# Designing a minibinder against an RNA helicase

The target is an RNA helicase from Opisthokonta, possibly a single domain of it. Its binding site combines a helix bearing both nonpolar and charged side chains with neighbouring strands and loops. The binder is a helical miniprotein of 63 residues.

Target sequence: MDLRDGDSRDEEWGTGGSSGGGNNDNKDYDGPAGMDVDGIIESTWTEVATSFDDMNLNESLLRGIYAYGFEKPSAIQQRAIMPCIKGHDAIAQAQSGTGKTATFSIAILQRIDSKSQETQALILAPTRELAQQIQKVVLALGDYMNVSCHACIGGTNLREDMRRLEMGVQIIVGTPGRVYDMINRRVLEPKDIKMFVLDEADEMLSRGFKDQIYDVFRFLPHDVQVVLLSATMPADVMDVTTKFMRKPITILVRRRS

Starting binder: MSELERLLAEQDEDQKEQYKQLYEALVKFVREGRDVEVLYEYFRPFISKEDYQRLVAFAREEA

A model of the two together, with the target as the first chain:
Amino acid sequence: MDLRDGDSRDEEWGTGGSSGGGNNDNKDYDGPAGMDVDGIIESTWTEVATSFDDMNLNESLLRGIYAYGFEKPSAIQQRAIMPCIKGHDAIAQAQSGTGKTATFSIAILQRIDSKSQETQALILAPTRELAQQIQKVVLALGDYMNVSCHACIGGTNLREDMRRLEMGVQIIVGTPGRVYDMINRRVLEPKDIKMFVLDEADEMLSRGFKDQIYDVFRFLPHDVQVVLLSATMPADVMDVTTKFMRKPITILVRRRS
Amino acid sequence: MSELERLLAEQDEDQKEQYKQLYEALVKFVREGRDVEVLYEYFRPFISKEDYQRLVAFAREEA
Repeated sequence: MDLRDGDSRDEEWGTGGSSGGGNNDNKDYDGPAGMDVDGIIESTWTEVATSFDDMNLNESLLRGIYAYGFEKPSAIQQRAIMPCIKGHDAIAQAQSGTGKTATFSIAILQRIDSKSQETQALILAPTRELAQQIQKVVLALGDYMNVSCHACIGGTNLREDMRRLEMGVQIIVGTPGRVYDMINRRVLEPKDIKMFVLDEADEMLSRGFKDQIYDVFRFLPHDVQVVLLSATMPADVMDVTTKFMRKPITILVRRRS
Repeated sequence: MSELERLLAEQDEDQKEQYKQLYEALVKFVREGRDVEVLYEYFRPFISKEDYQRLVAFAREEA
């Protein structure tokens, strides 16, 4: 029999605690942040913020960013967060896994007036799964801010969506059809929405959401900030950019080849 | 081989696809009578002015 049976159980820990769970958010990068410095970013925005500390973020948001497990901004985050915070319309052409969800999530959380319970940000996504993933990221980053975020998606209990929206929700993420339905039913009030995000716009348009996206936009305030993220820029996506946006900042993230 | 096809052949595969998508958007804009110079302002870091003007000319011929 071995001398010290208690200590050998440390390797059994392999699954130890919640440490693995607390760090899985690093998968929102396309790999190690900052290691993509040789990646090619072409942008009409020239400023670069190499640390979250340099972005003048609210202290509670910055705390949430570091508690979530970010160490430094990815290449797209270094270029795109600041113009979005400053209220510029923006086009970001980037593949999945480049950190674009955190980019607009941080910008939204910085721009939210925490004293208001009105809906102030609206995010459209092509699938229920992506909308739920975005909701999780927003809530995690905003954990110290007491913000509300509801995933407004199809295939779930409609009455629960309506009840939650009637109670007031600051940030809504959802699929175009369900979001349009909630606006049309007057349980989602768009009057205070100051930021409108179209995530995976090429995918949403390929799924046939064009009419719902246009209808949703018509309900929004005339001066709403629009942020569009897309892996590709087909004609329908370009059409949206020219109809919804005013002199947008354009950011392209390319792999070095 | 058309002049458009020659321009596309000058580009690597990633750029070729982007030029194709831009060309298709330009044809649509020309057919709708829309201002194509506004679209250049969105894409100027990705395409030279010379290549953009060639795509516009091709789009005007197609429309």

All structures and binding outcomes here are computed, not measured.

At the start, binder helices 2 and 3 share the interface. Their Leu22, Ala25, Leu39 and Phe43 surround target Met238, while binder Lys28 and Arg34 form salt bridges with target Asp239.

## The contact face of helices 2 and 3

F29H+Y42M+F46H is predicted to bind worse than the starting design. Originally, binder Phe29 rests on target Asp239 and Thr242, Tyr42 on target Ile91, Thr241, Thr242 and Pro248, and Phe46 on target Glu42, Thr250 and Leu252. The variant has no reliable pose. Reduced nonpolar packing may be responsible, but no single change can be blamed.

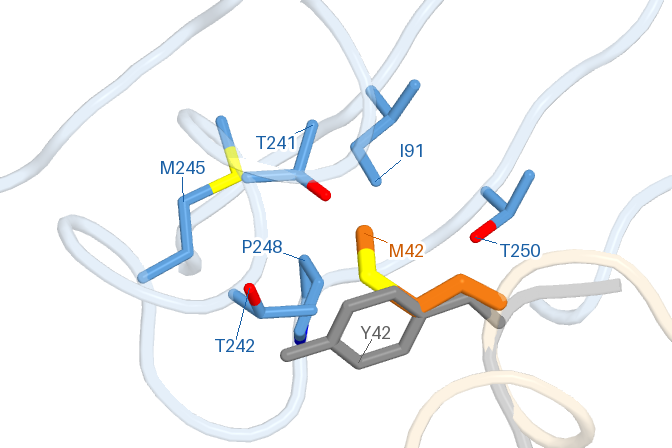
Y42M overlaid on the earlier pose near target Ile91, Thr241 and Pro248, with the old side chain gray, the new one orange and target residues blue. Each close-up shows one of several predicted models, with close polar atoms joined by dashes; only those that persist from model to model count as bonds in the text.

With A25L, predicted binding is weaker. Binder Ala25, in helix 2, sits against target Ala235 and Met238. Leucine may be hard to accommodate in this setting, though the modelled complex is too uncertain to show a clash.

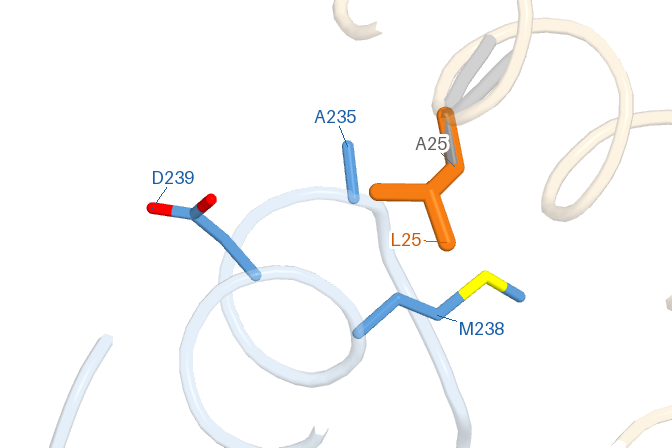
A25L overlaid on the earlier pose beside target Ala235, Met238 and Asp239.

## Along helix 2

D14E is predicted to bind better and is carried forward. Binder Asp14 has no consistent target contact, whereas glutamate, one methylene longer, just reaches target Arg254, possibly improving charge attraction. Elsewhere, binder Leu39, Tyr42 and Phe46 gain packing on target Thr242, Met245 and Met233 respectively, while binder Pro45 loses its packing on target Thr44.

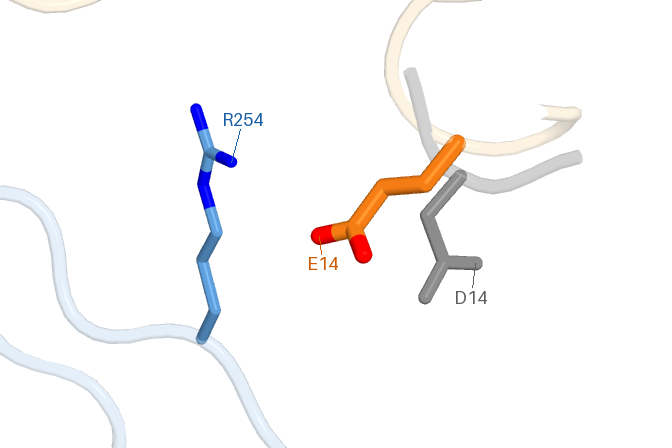
D14E beside target Arg254.

A25L, now added to the Glu14 design, is predicted to diminish binding sharply. A bulky side chain again replaces the methyl group facing target Ala235 and Met238, and no dependable pose emerges. Glu14 alone evidently does not make leucine acceptable.

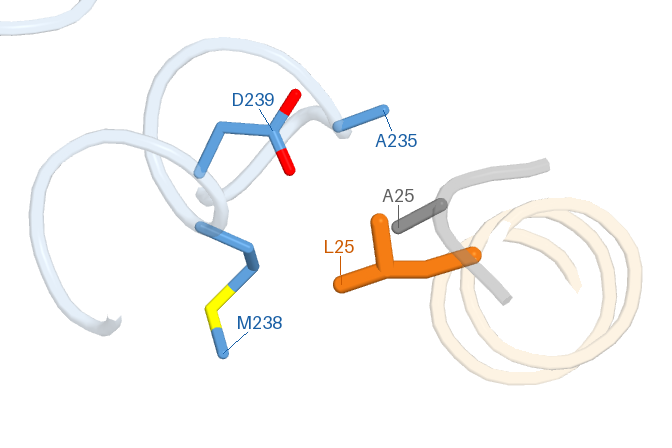
A25L with target Ala235, Met238 and Asp239.

For K28R, the predicted effect is negative. In the best design so far, binder Lys28 forms salt bridges with target Asp236 and Asp239, close to target Lys210. Arginine keeps the charge, so its broader, longer shape may be the problem, although its placement is uncertain.

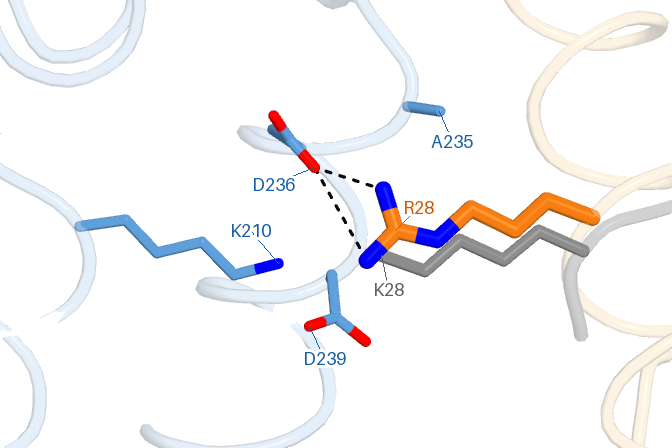
K28R near target Lys210, Asp236 and Asp239.

F29R is predicted to destabilize the complex greatly. Binder Phe29 lies against target Met238 and Asp239. Arginine could in principle pair with that aspartate, but the variant finds no convincing pose, suggesting that the ring's packing is worth more than an added charge.

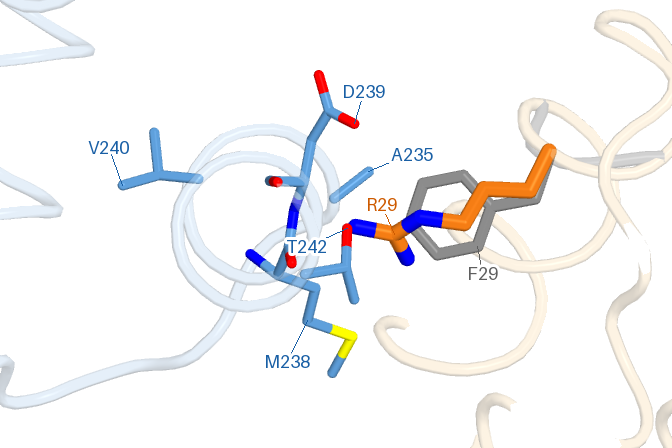
F29R overlaid on the earlier pose near target Met238, Asp239 and Thr242.

## Binder position 42 and the surrounding interface

E32D+E41F+Y42L is predicted to bind far worse. Beforehand, binder Glu32 is near the like-charged target Asp239, and binder Glu41 grazes target Lys247. Binder Tyr42 packs among target Thr241, Thr242, Met245 and Pro248 and hydrogen-bonds to the Met245 backbone. A leucine side chain cannot make that bond, but the new contacts are unresolved and any of the changes could contribute.

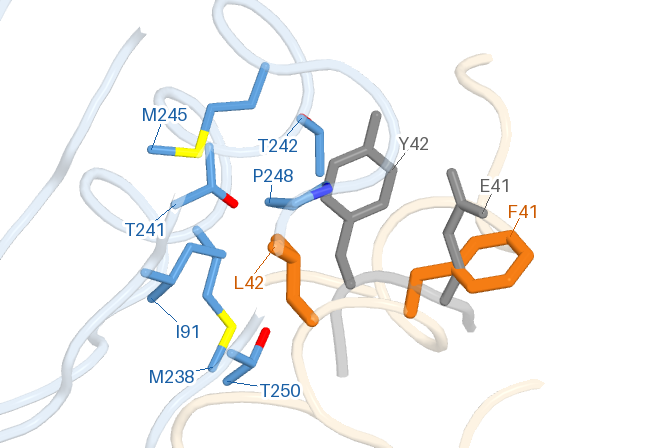
Y42L and E41F overlaid on the earlier pose near target Thr241, Met245 and Pro248.

Q18D+Q21F+Y42L has a strongly negative predicted effect. On binder helix 2, Gln18 lightly touches target Gln93 and Leu252, and Gln21 rests on target Met233 and Pro234. The variant, which cannot be placed reliably, swaps these amides for an acid and a ring. Y42L is common to both of these losses but is never tested alone.

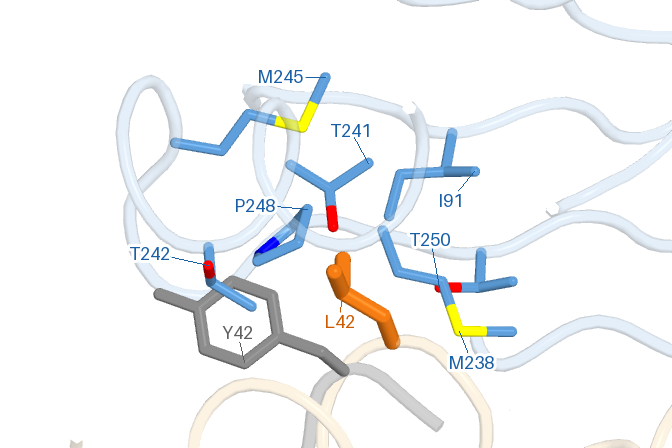
Y42L overlaid on the earlier pose among target Ile91, Thr242 and Pro248.

Y42N is predicted to boost binding greatly and joins Glu14 in the best design so far. The tyrosine's bond to target Met245 gives way to a hydrogen bond from Asn42 to target Thr241 and a backbone bond to target Thr250, with packing on target Ile91 and Pro248. Binder Val38, Leu39 and Phe43 gain contacts with target Thr242, Met238 and Ile91 respectively, although Leu39 leaves Thr242. A compact amide plausibly lets helix 3 settle better while satisfying polar groups on the target.

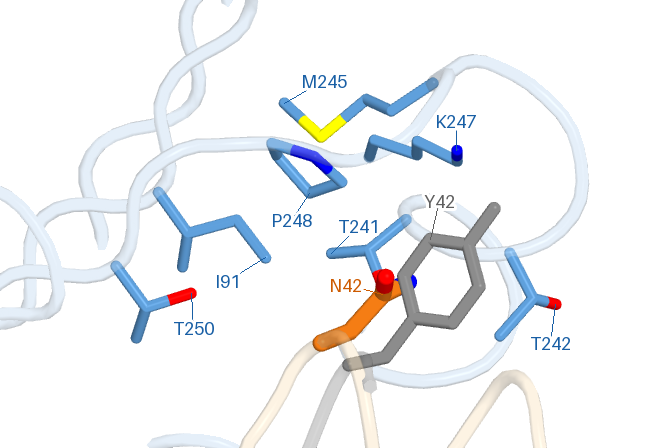
Y42N among target Ile91, Thr241, Pro248 and Thr250.

With Q18N+A25L+P45G, predicted binding is stronger, and all three changes are kept. Binder Asn18 preserves the glutamine's hydrogen bond to target Gln93. Leu25 lies on target Met238 and Asp239, where alanine met Ala235 and Met238. Gly45 only brushes target Thr44, Thr250 and Leu252, on which proline packed.

Meanwhile, binder Gln21 moves its hydrogen bond from the backbone of target Met233 to that of Ala235, and binder Arg34 loses its bonds to target Asp239 and Thr242. Since A25L alone is unfavorable in earlier designs, its companions or Asn42 may allow a fit that accommodates leucine. The gain cannot be assigned to one change.

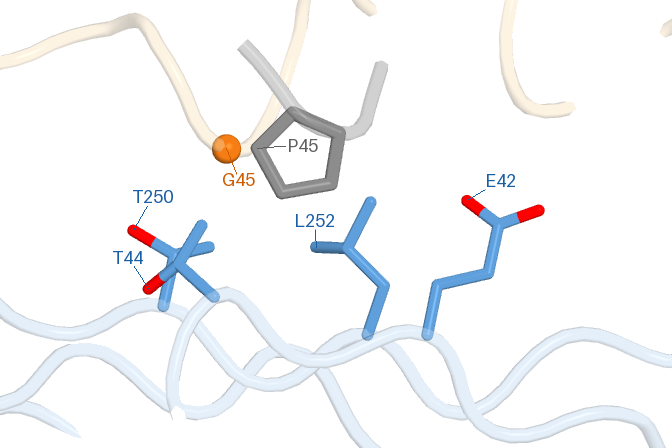
P45G near target Glu42, Thr44, Thr250 and Leu252.

N42W is predicted to bind much worse. In the best design so far, binder Asn42 hydrogen-bonds to the backbone of target Thr241 and Met245. The large indole probably cannot reproduce that close polar fit, and the variant has no trustworthy pose.

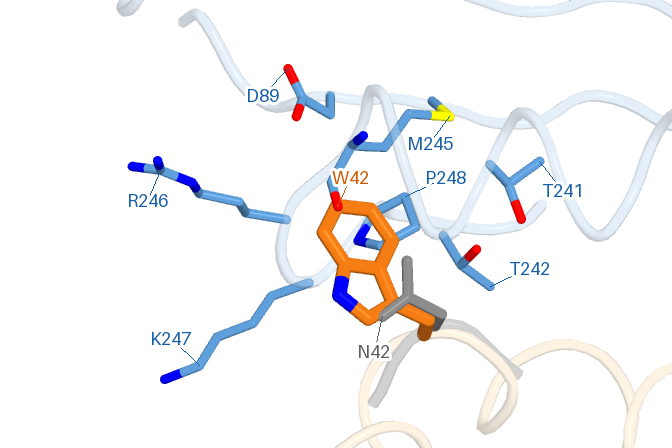
N42W overlaid on the earlier pose near target Thr241, Met245 and Pro248.

L25I+N42S+F43V is predicted to destabilize the complex severely. Binder Leu25 and Phe43 both touch target Met238, and the β-branched replacements may cover it poorly. Serine may also be too short for the hydrogen bonds of Asn42. With no clear pose, these possibilities cannot be separated.

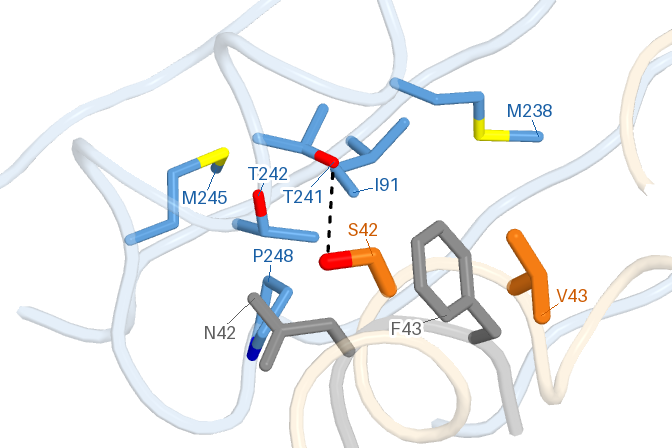
N42S and F43V with target Met238, Thr241, Thr242 and Met245.

For N18H+L39Q+N42Q, predicted binding is far weaker. The changes alter the binder's hydrogen-bond partner for target Gln93, put a polar group where binder Leu39 meets target Thr242, and lengthen the amide at binder position 42. Glutamine may overshoot the target backbone, but the variant's geometry is uncertain and that change is not isolated.

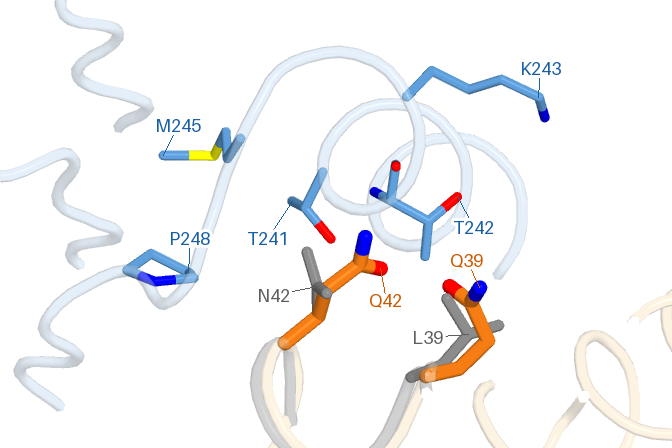
N42Q and L39Q overlaid on the earlier pose near target Thr241, Thr242 and Met245.

## Charged edges and polar contacts

D12N+R34I+E41N is predicted to diminish binding substantially. In the binder's loops, Asp12 forms a salt bridge with target Arg254 and Arg34 lies near target Lys243, while Glu41 in helix 3 rests against target Lys247. Neutralizing all three leaves no credible pose, perhaps partly because acids facing basic target residues are lost.

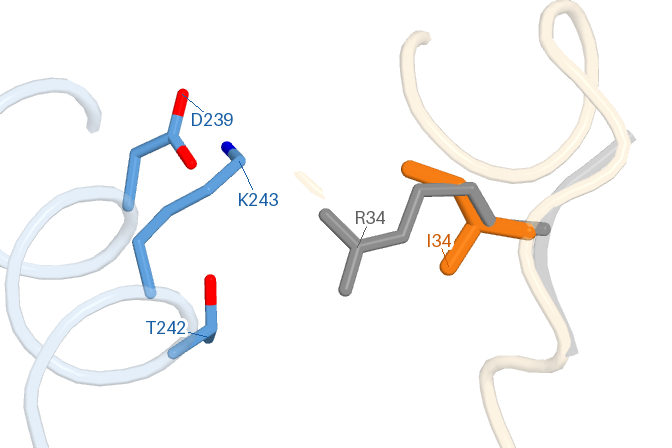
R34I overlaid on the earlier pose beside target Asp239, Thr242 and Lys243.

R34D is predicted to bind far worse. Reversing the charge might seem to relieve repulsion from target Lys243, yet binder Asp34 makes no lasting target contact. The contacts do not explain so large a loss, though repulsion from target Asp239 is one possibility.

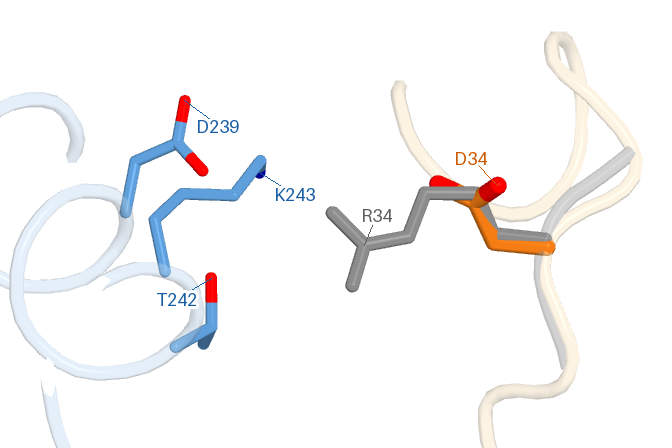
R34D with target Asp239, Thr242 and Lys243.

The predicted effect of N42Y, which restores the starting residue, is strongly negative. The amide that bonds to the backbone of target Thr241 and Met245 is removed, and no reliable pose remains. This agrees with the earlier Y42N result and suggests that a large ring suits this spot poorly.

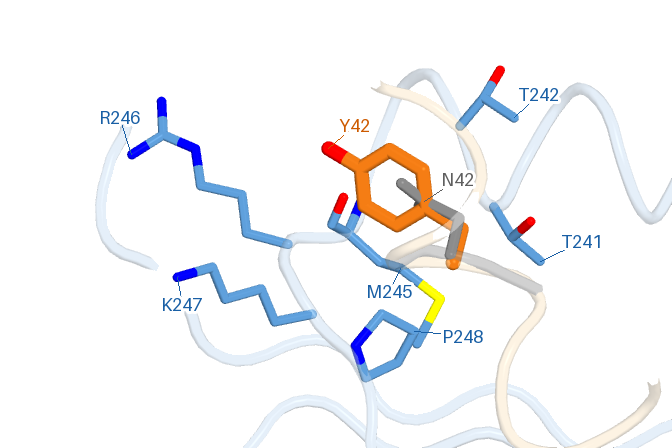
N42Y overlaid on the earlier pose near target Thr241, Met245 and Pro248.

E14R leaves predicted binding about the same and is not kept. Binder Glu14 hydrogen-bonds to target Gln93 and lies against target Arg254. Arginine instead bonds to the backbone of target Gln93 and Val253, packing on both and on Arg254. Because opposite charges perform alike and the shorter aspartate fares worse than glutamate, reach may matter more than charge here.

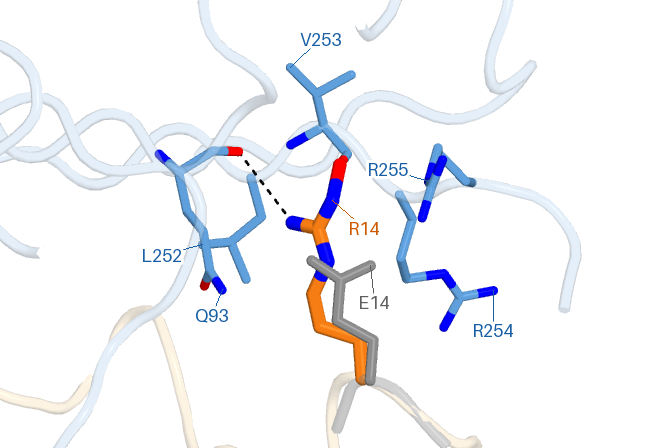
E14R beside target Gln93, Val253 and Arg254.

## The whole interface

The best design overall carries D14E+Q18N+A25L+Y42N+P45G. It is predicted to bind far better than the start, with a confidently modelled interface.

Final binder: MSELERLLAEQDEEQKENYKQLYELLVKFVREGRDVEVLYENFRGFISKEDYQRLVAFAREEA

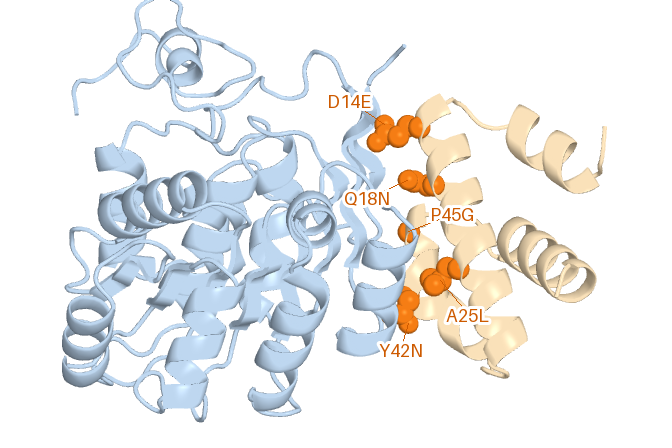
The final complex, with the target pale blue, the binder pale orange and side chains that differ from the start as orange spheres.

The predictions most clearly favor asparagine at binder position 42, where a short amide can hydrogen-bond to the target backbone and tyrosine or tryptophan fares much worse. They also favor a nonpolar face, with binder Leu22, Leu25 and Phe43 over target Met238, Phe29 and Leu39 against target Thr242, and Phe46 on the adjacent target strands. Of these, only Phe29 is supported by a single-change comparison, and Leu25 appears in an improved design only alongside other changes.

At the edges, the favored binder has a long polar side chain at position 14, amides at 18 and 21, lysine at 28 facing target Asp239, and arginine at 34. The predictions argue against large aromatic rings at binder position 42, arginine at 28 or 29, aspartate at 34, and leucine at 25 without accompanying changes.